The surface this nanobody covers is a largely helical face of the OriC-binding nucleoid-associated protein from Erwiniaceae. It mixes aromatic and aliphatic side chains with charged ones and includes the very end of the chain shown.

Target sequence: MTVHDYLLKFRKVSSLDSLERLFDHLNYSLTDEQDIINMYRAADHRRAELVSGGRLFDLGQVPKSVWHYVV

Starting nanobody: QVQLVESGGGLVQAGDSLRLACAASGITSSIKTMGWFRQAPGKEREYIARIRWNVGLTYYADSVKGRYTISRDNAKNTAYLQMNSLKPEDTANYYCAAAIKVSTSPGEEAYDYWGQGTQVTVSS

Predicted structure:
């Protein structure tokens, strides 16, 4: 699955708690290295959206200042 | 418990490069993220860069704009900060930090363990 595919999965939830449960499930169940990397990228992107009041950003368009809040 | 030790600081001239290292020990399998911060005299501590430990994803503060590179060596449990084209304004005490959870908390509050710092002084 691509980064965008995982982002669409994460966008189905609207809270950080729900996001982290889905992330933990995927992190436990995925075995393909590229799928894991893509999932991590998408999860971080969605975390950035949620800390920005739920604003949606296209991939690669999250402002660098927002990344300060995603650890 | 995680212990972090920075090394590689020193006195250099403007335009030089320097590589800092942060060696982690203890329960290092708990580390999710390693980060670098700096504090100039009389200033607040400033976030520089971080790396997601198990996948190698990197993020940078705007202030360092491609002059710094964070990397990791998982076999040595060590994070590195490569600093290029150093300026007198880069003079600071440099700290590494580790987070054992993924977080959306502001800056320093997200990090659970901190090193003692290593001083970098850039002369003109």
């Amino acid at each position: 699955m691509t980064v965008h595919d995982y982002l669409l999965k994460f966008r189905k939830v609207s809270s950080l708690d729900s996001l982290e449960r889905l992330f933990d499930h995927l992190n436990y169940s995925l075995t393909d290295e590229q799928d894991i990397i893509n999932m991590y990228r998408a999860a971080d992107h969605r975390r950035a959206e949620l800390v920005s009041g739920g604003r949606l950003f296209d991939l690669g368009q999250v402002p660098k200042s927002v990344w300060h809040y995603v650890v | 418990q995680v212990q972090l030790v920075e090394s590689g600081g020193g006195l250099v001239q403007a335009g030089d490069s320097l590589r800092l290292a942060c060696a982690a020990s203890g329960i290092t399998s708990s580390i999710k993220t390693m980060g670098w911060f700096r504090q100039a005299p009389g200033k607040e501590r400033e976030y520089i860069a971080r790396i997601r430990w198990n996948v190698g994803l990197t993020y940078y503060a705007d202030s360092v704009k491609g002059r710094y590179t964070i990397s990791r060596d998982n076999a040595k449990n060590t994070a590195y900060l490569q600093m290029n084209s150093l300026k007198p304004e880069d003079t600071a005490n440099y700290y590494c930090a580790a987070a054992i959870k993924v977080s959306t908390s502001p800056g320093e509050e997200a990090y659970d363990y901190w090193g003692q710092g290593t001083q970098v002084t850039v002369s003109s």

Every structure and effect here comes from a computer prediction, and real binding may differ. Residues are numbered sequentially along each chain, with no antibody scheme. Mutations are always in the nanobody, and each mutant is compared with the baseline, the best design up to that point.

What does L57Y/A99T/S103Y do to the starting design? L57 in CDR2 rests against the target's Y40 and R41. In CDR3, A99 grazes target V71, and S103 shares a backbone hydrogen bond with it. Predicted affinity falls sharply. The model cannot place this mutant reliably, so crowding by the new rings is only a guess.

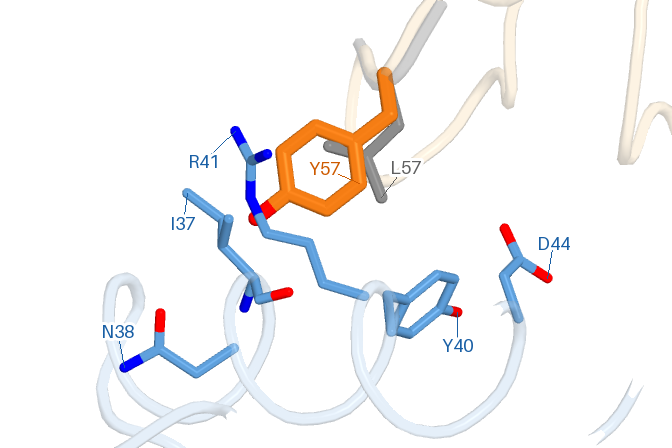
L57Y laid onto the earlier pose near target Y40 and R41, with the old side chain gray, the new one orange and target residues blue. Only one of the repeated predictions is pictured each time, with dashes for its possible hydrogen bonds; the description keeps to bonds found in a majority of the models.

How does R52K/L57H/S105G fare? R52 in CDR2 forms a salt bridge with target D44 and a hydrogen bond to the V71 backbone, while sitting near the like-charged R47. L57 meets Y40 and R41, and S105 in CDR3 brushes Y69. The fall in predicted affinity is steep, and no dependable pose emerges. Keeping a positive charge at 52 is not enough in this combination.

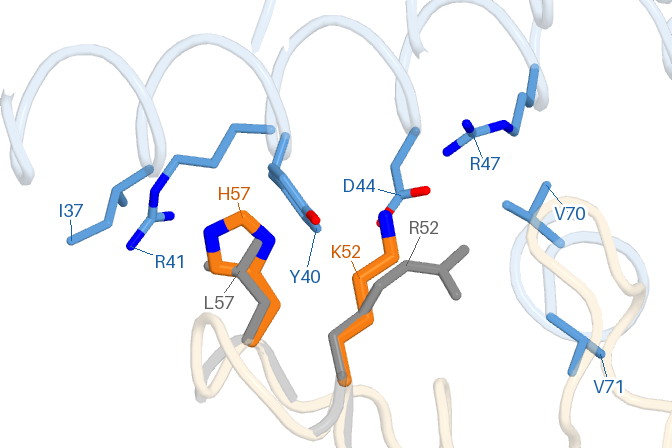
R52K/L57H laid onto the earlier pose, with target Y40, R41, D44 and R47.

What about R52Y/P106A, which replaces that D44-bound arginine and a CDR3 proline lying against target Y69? Predicted affinity falls. With the placement uncertain, contacts cannot say which mutation is responsible.

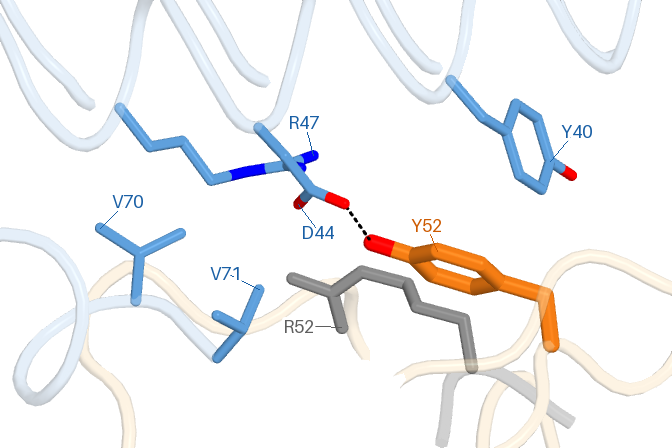
R52Y with target Y40, D44, R47 and V71.

Where does T33D/N54H lead? T33 in CDR1 touches target V71, and N54 in CDR2 leans on Y40 and hydrogen-bonds to it. The result is a large drop in predicted affinity, without a trustworthy pose. A carboxylate beside a greasy valine may be costly, although the histidine could equally be at fault.

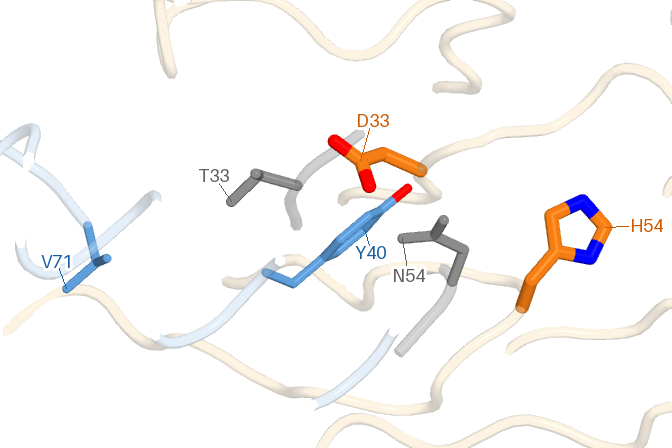
T33D/N54H with target Y40 and V71.

What follows from Y59N/S105T? Y59 in CDR2 lies against target D44 and W67 and hydrogen-bonds to D44, whereas S105 only skims Y69. Predicted affinity goes down. The pose is unresolved, but asparagine plausibly lacks the reach and flat surface of the tyrosine.

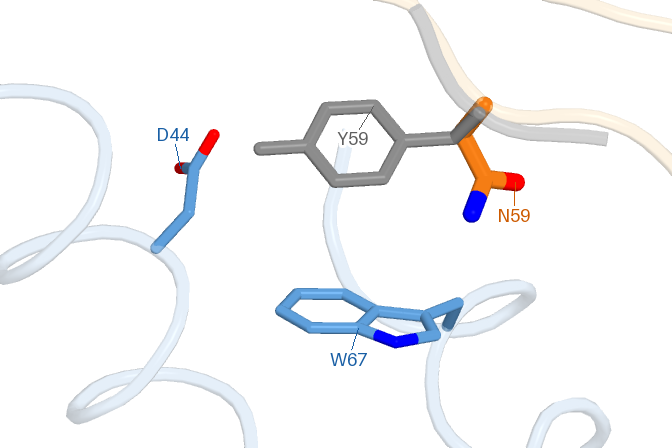
Y59N with target D44 and W67.

Suppose the charge at 52 is reversed, in R52E/S105T? The arginine sits between target D44 and R47, and the serine at the edge of Y69. Predicted affinity falls a long way, and the model settles on no clear arrangement. Glutamate might suit R47, but it would probably repel D44.

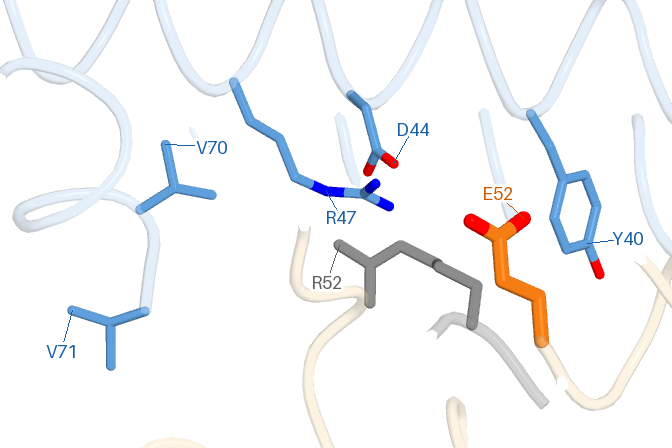
R52E with target Y40, D44 and R47.

What happens with V102I/P106A, in CDR3? V102 contacts target R47, and P106 contacts Y69. Predicted affinity rises, and this mutant becomes the baseline. I102 keeps R47 and also reaches F23, while A106 stays against Y69. Nanobody V55 now meets target I37, and S105 gains a backbone hydrogen bond with Y69. The longer isoleucine probably buries more nonpolar surface, and removing proline may let the loop settle, though the two effects are not separated.

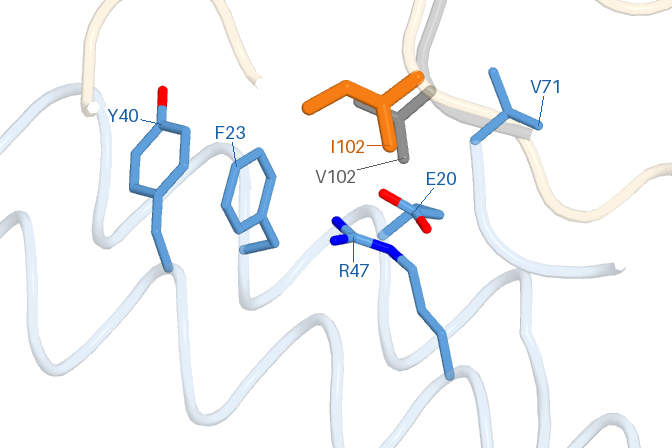
V102I with target F23, Y40 and R47.

How does this baseline respond to N54K/S105T? N54 is hydrogen-bonded to target Y40, and S105 has its new backbone bond with Y69. Up goes predicted affinity, and both mutations are carried forward. K54 still lies against Y40 but hydrogen-bonds to N27, presumably thanks to its length. T105 makes only glancing contacts, and T33 leaves V71. Lysine seems the likelier contributor, but it is not tested alone.

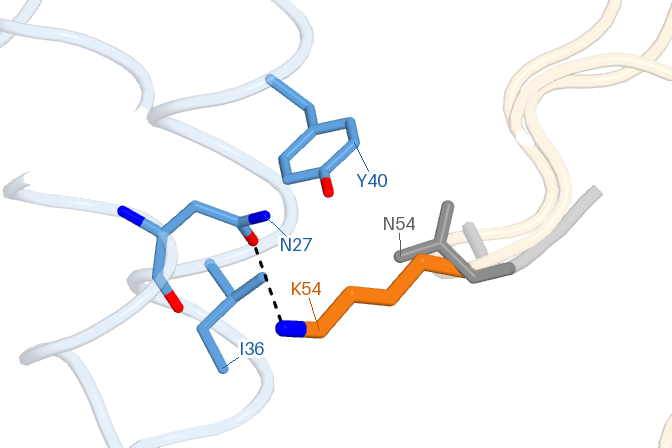
N54K with target N27, I36 and Y40.

What does R52Y/K101R bring? R52 still pairs with target D44, and K101 in CDR3 just reaches V71. Predicted affinity falls heavily. The nanobody shifts: Y52 lies against Y40 and D44 and hydrogen-bonds to D44, and nanobody R50 takes over the salt bridge. R101 merely skirts target E20 and D24, and K54 loses N27 and Y40. These exchanges do not clearly explain so large a fall.

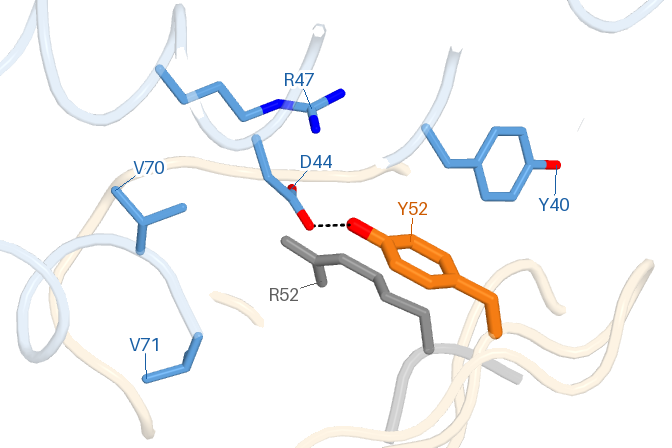
R52Y with target Y40, D44, R47 and V70.

And R52Y/I100T/T104P? Besides R52 at target D44, this changes two CDR3 residues: I100, which has no consistent contact, and T104, which touches L16, R47 and V51. Predicted affinity rises, giving a new baseline. The pose shifts, with Y52 against Y40 and hydrogen-bonded to D44, and K54 again losing its contacts. P104 keeps L16 and R47, and T100 stays clear of the target. Nanobody Y59 and framework Y47 close around V71, with Y47 bonding to its backbone. Since R52Y also appears in mutants that fall, its value seems to depend on its companions; perhaps proline shapes CDR3 for this pose.

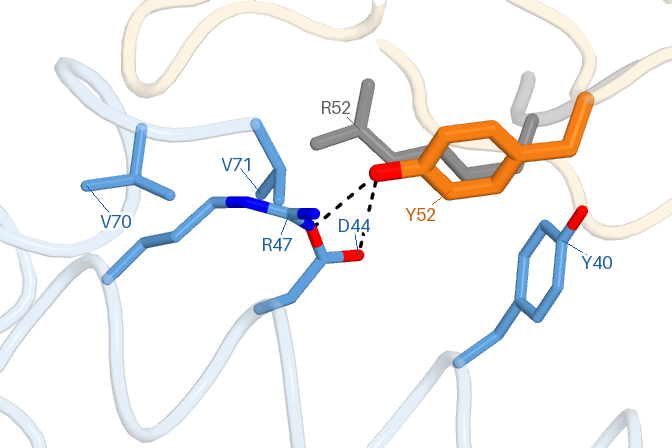
R52Y with target Y40, D44, V70 and V71.

What if tyrosine moves along CDR2, as in L57Y/Y59S? L57 touches target R41, while Y59 hydrogen-bonds to D44 and covers W67 and V71. Predicted affinity suffers a large fall. Y57 contacts Y40 and R41, but S59 scarcely reaches D44, and nanobody Y47 loses its bond to V71. A new salt bridge from nanobody K32 to target D24 apparently cannot make up for the missing ring at 59.

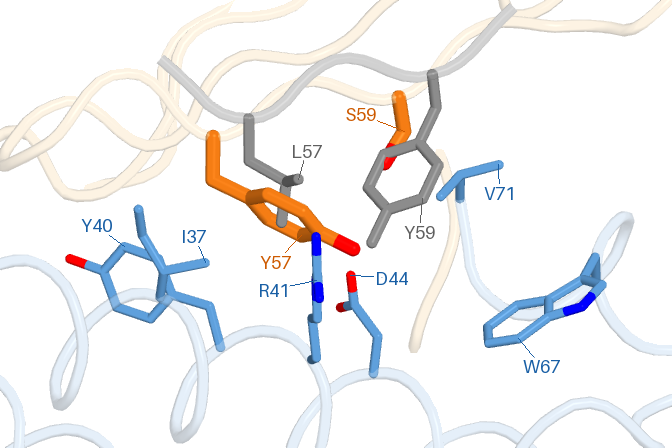
L57Y/Y59S with target Y40, R41, D44 and W67.

What comes of R50F/A106T? In this baseline, R50 in CDR2 forms a salt bridge with target D44 and bonds to the V70 backbone. A106 touches V71 and makes backbone hydrogen bonds with Y69 and V70. Predicted affinity falls markedly. The pose moves, F50 finds no lasting partner, and T106 bonds to the W67 backbone instead. Nanobody Y47 and Y59 both release V71. Phenylalanine cannot supply arginine's polar bonds, which is probably part of the cost.

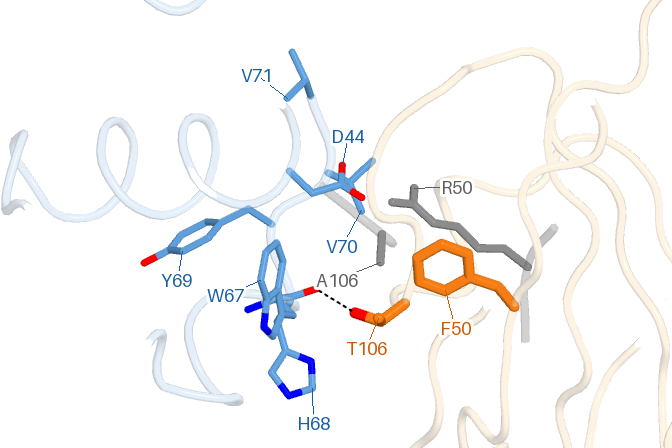
R50F/A106T with target D44, W67, Y69, V70 and V71.

How about R50H/Y52S? Both original residues bond to target D44, and Y52 also lies against Y40. Here predicted affinity drops steeply, with no credible pose. The shorter side chains may simply fail to reach D44.

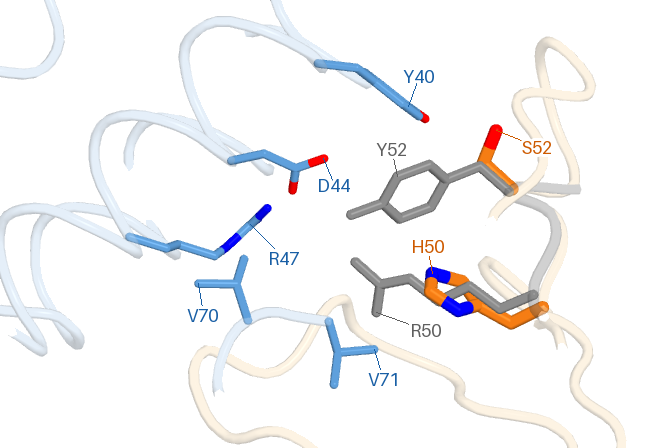
R50H/Y52S with target Y40, D44 and V70.

What is the effect of Y52G/Y59L/P104L? The tyrosines each hydrogen-bond to target D44, and P104 sits against L16 and R47. A large fall in predicted affinity follows. The placement is too uncertain to read, but neither glycine nor leucine has a side chain that could replace those hydrogen bonds.

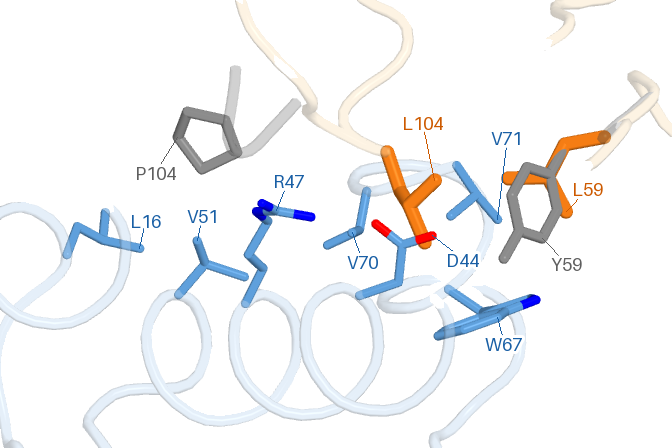
Y59L/P104L laid onto the earlier pose, with target L16, D44, R47 and W67.

How do lysines behave around target D44, in R50K/Y59K/T105V? R50 and Y59 both bond to that aspartate, and T105 now rests on Y69. Predicted affinity ends up far lower. K59 does form a salt bridge with D44 but lacks the tyrosine's contacts with W67 and V71. K50 turns to V71, V105 hardly meets Y69, and A106 loses its backbone bond with V70. Charge pairing seems a poor substitute for the wider fit.

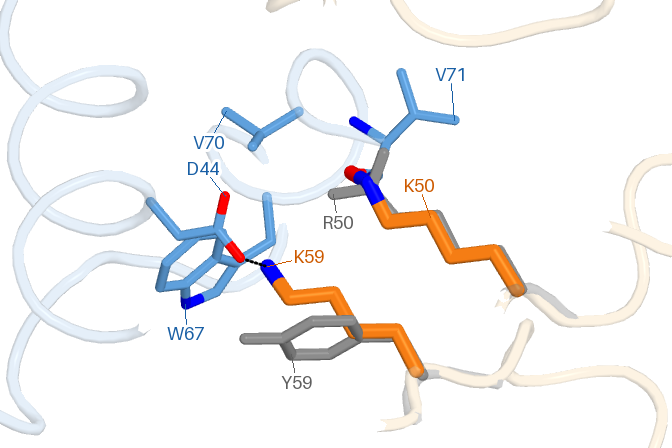
R50K/Y59K with target D44, W67, V70 and V71.

What does P104I/A106N change? P104 contacts target L16 and R47, and A106 pairs with the backbone of Y69 and V70. Predicted affinity declines. I104 keeps only L16. N106 bonds to the backbone of H68, Y69 and V71 but not V70, and nanobody Y59 no longer rests against D44. The added hydrogen bonds may not repay the looser fit.

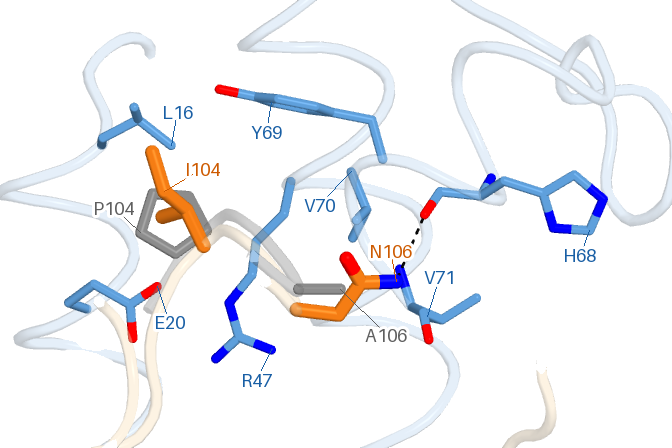
P104I/A106N with target L16, R47, H68, Y69 and V71.

Which way does R50L/I102E go? R50 holds target D44 and the V70 backbone, and I102 lies against F23. Predicted affinity falls substantially. L50 has no stable contact, while E102 touches F23 and Y40 and hydrogen-bonds to N27. P104 loses L16, and A106 its bond with V70. Losing the salt bridge and placing a charge among aromatic rings could both contribute.

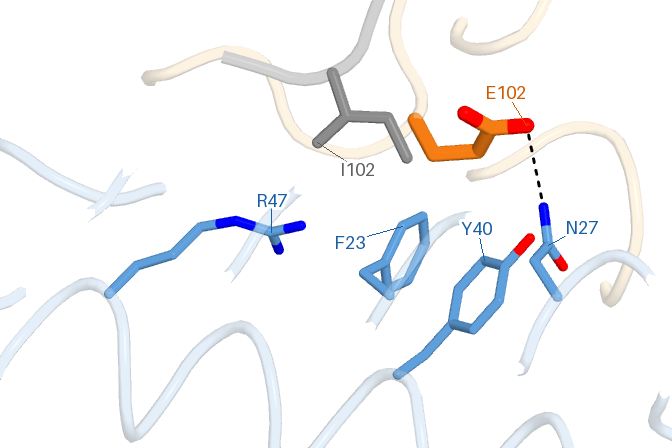
I102E with target F23, N27, Y40 and R47.

What should we expect from T33V/S103R? T33 has no regular target contact by now, and S103 only brushes target R47. Predicted affinity rises, and the mutant becomes the baseline. Neither new side chain holds steadily to the target, but I102 regains R47 and P104 reaches V51. The benefit may be indirect, through loop shape; the contacts do not establish the cause.

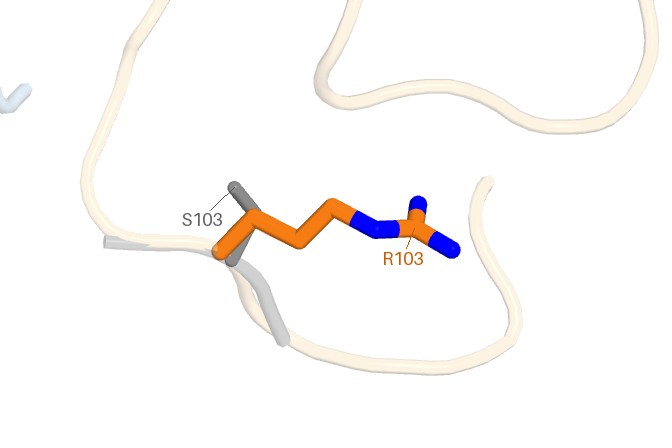
S103R, with no target residue close enough to be drawn.

And what of Y52R/K54D? Y52 lies against target Y40 and bonds to D44, while K54 now bonds to the N27 backbone. Predicted affinity falls sharply, and no reliable pose is found. Aspartate cannot donate lysine's hydrogen bond, and the original arginine may no longer fit this arrangement.

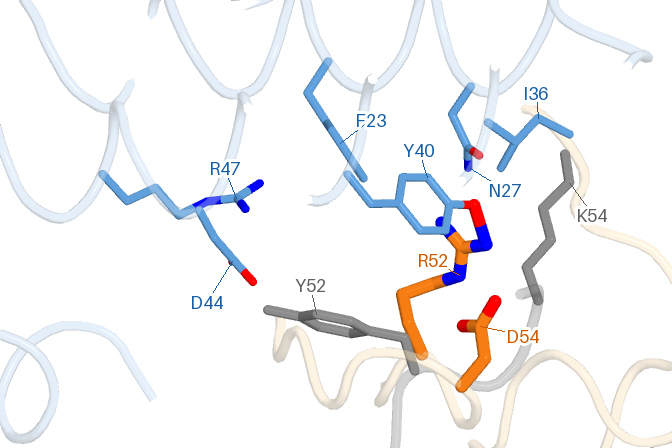
Y52R/K54D with target N27, Y40, D44 and R47.

The best design overall carries T33V/R52Y/N54K/I100T/V102I/S103R/T104P/S105T/P106A. Its predicted affinity is far above that of the start, and its interface is modelled with confidence.

Final nanobody: QVQLVESGGGLVQAGDSLRLACAASGITSSIKVMGWFRQAPGKEREYIARIYWKVGLTYYADSVKGRYTISRDNAKNTAYLQMNSLKPEDTANYYCAAATKIRPTAGEEAYDYWGQGTQVTVSS

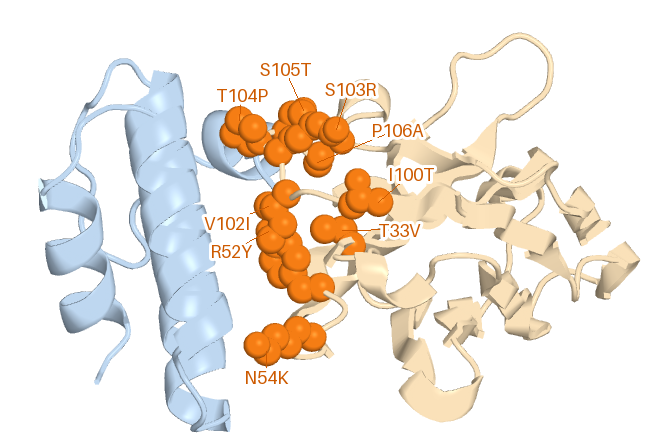
The final complex, with the target pale blue, the nanobody pale orange and side chains that differ from the start as orange spheres.

What, then, does this target want from a binder? The predictions favor tyrosines at nanobody positions 52 and 59, each offering a hydroxyl to target D44 and a ring to Y40 or W67, although Y52 succeeds only in the company of I100T/T104P. Around the target's chain end, they favor Y47 against V71, T105 against Y69, and a small A106 whose backbone pairs with Y69 and V70. Nonpolar side chains suit the flanks: I102 at target F23 and R47, P104 at L16, R47 and V51, V55 at I36, I37 and Y40, and L57 at R41. At the edges, nanobody K54 bonds to the target's N27 backbone and D62 pairs with K64.

The predictions also favor keeping R50, since every mutant replacing it falls steeply, even though it is not among the final design's steady contacts. They disfavor removing the ring at 59, shrinking 52, enlarging 57 to an aromatic residue, and adding acidic side chains at 33, 52, 54 or 102. Because every mutant changes several residues, these preferences are inferred from combinations.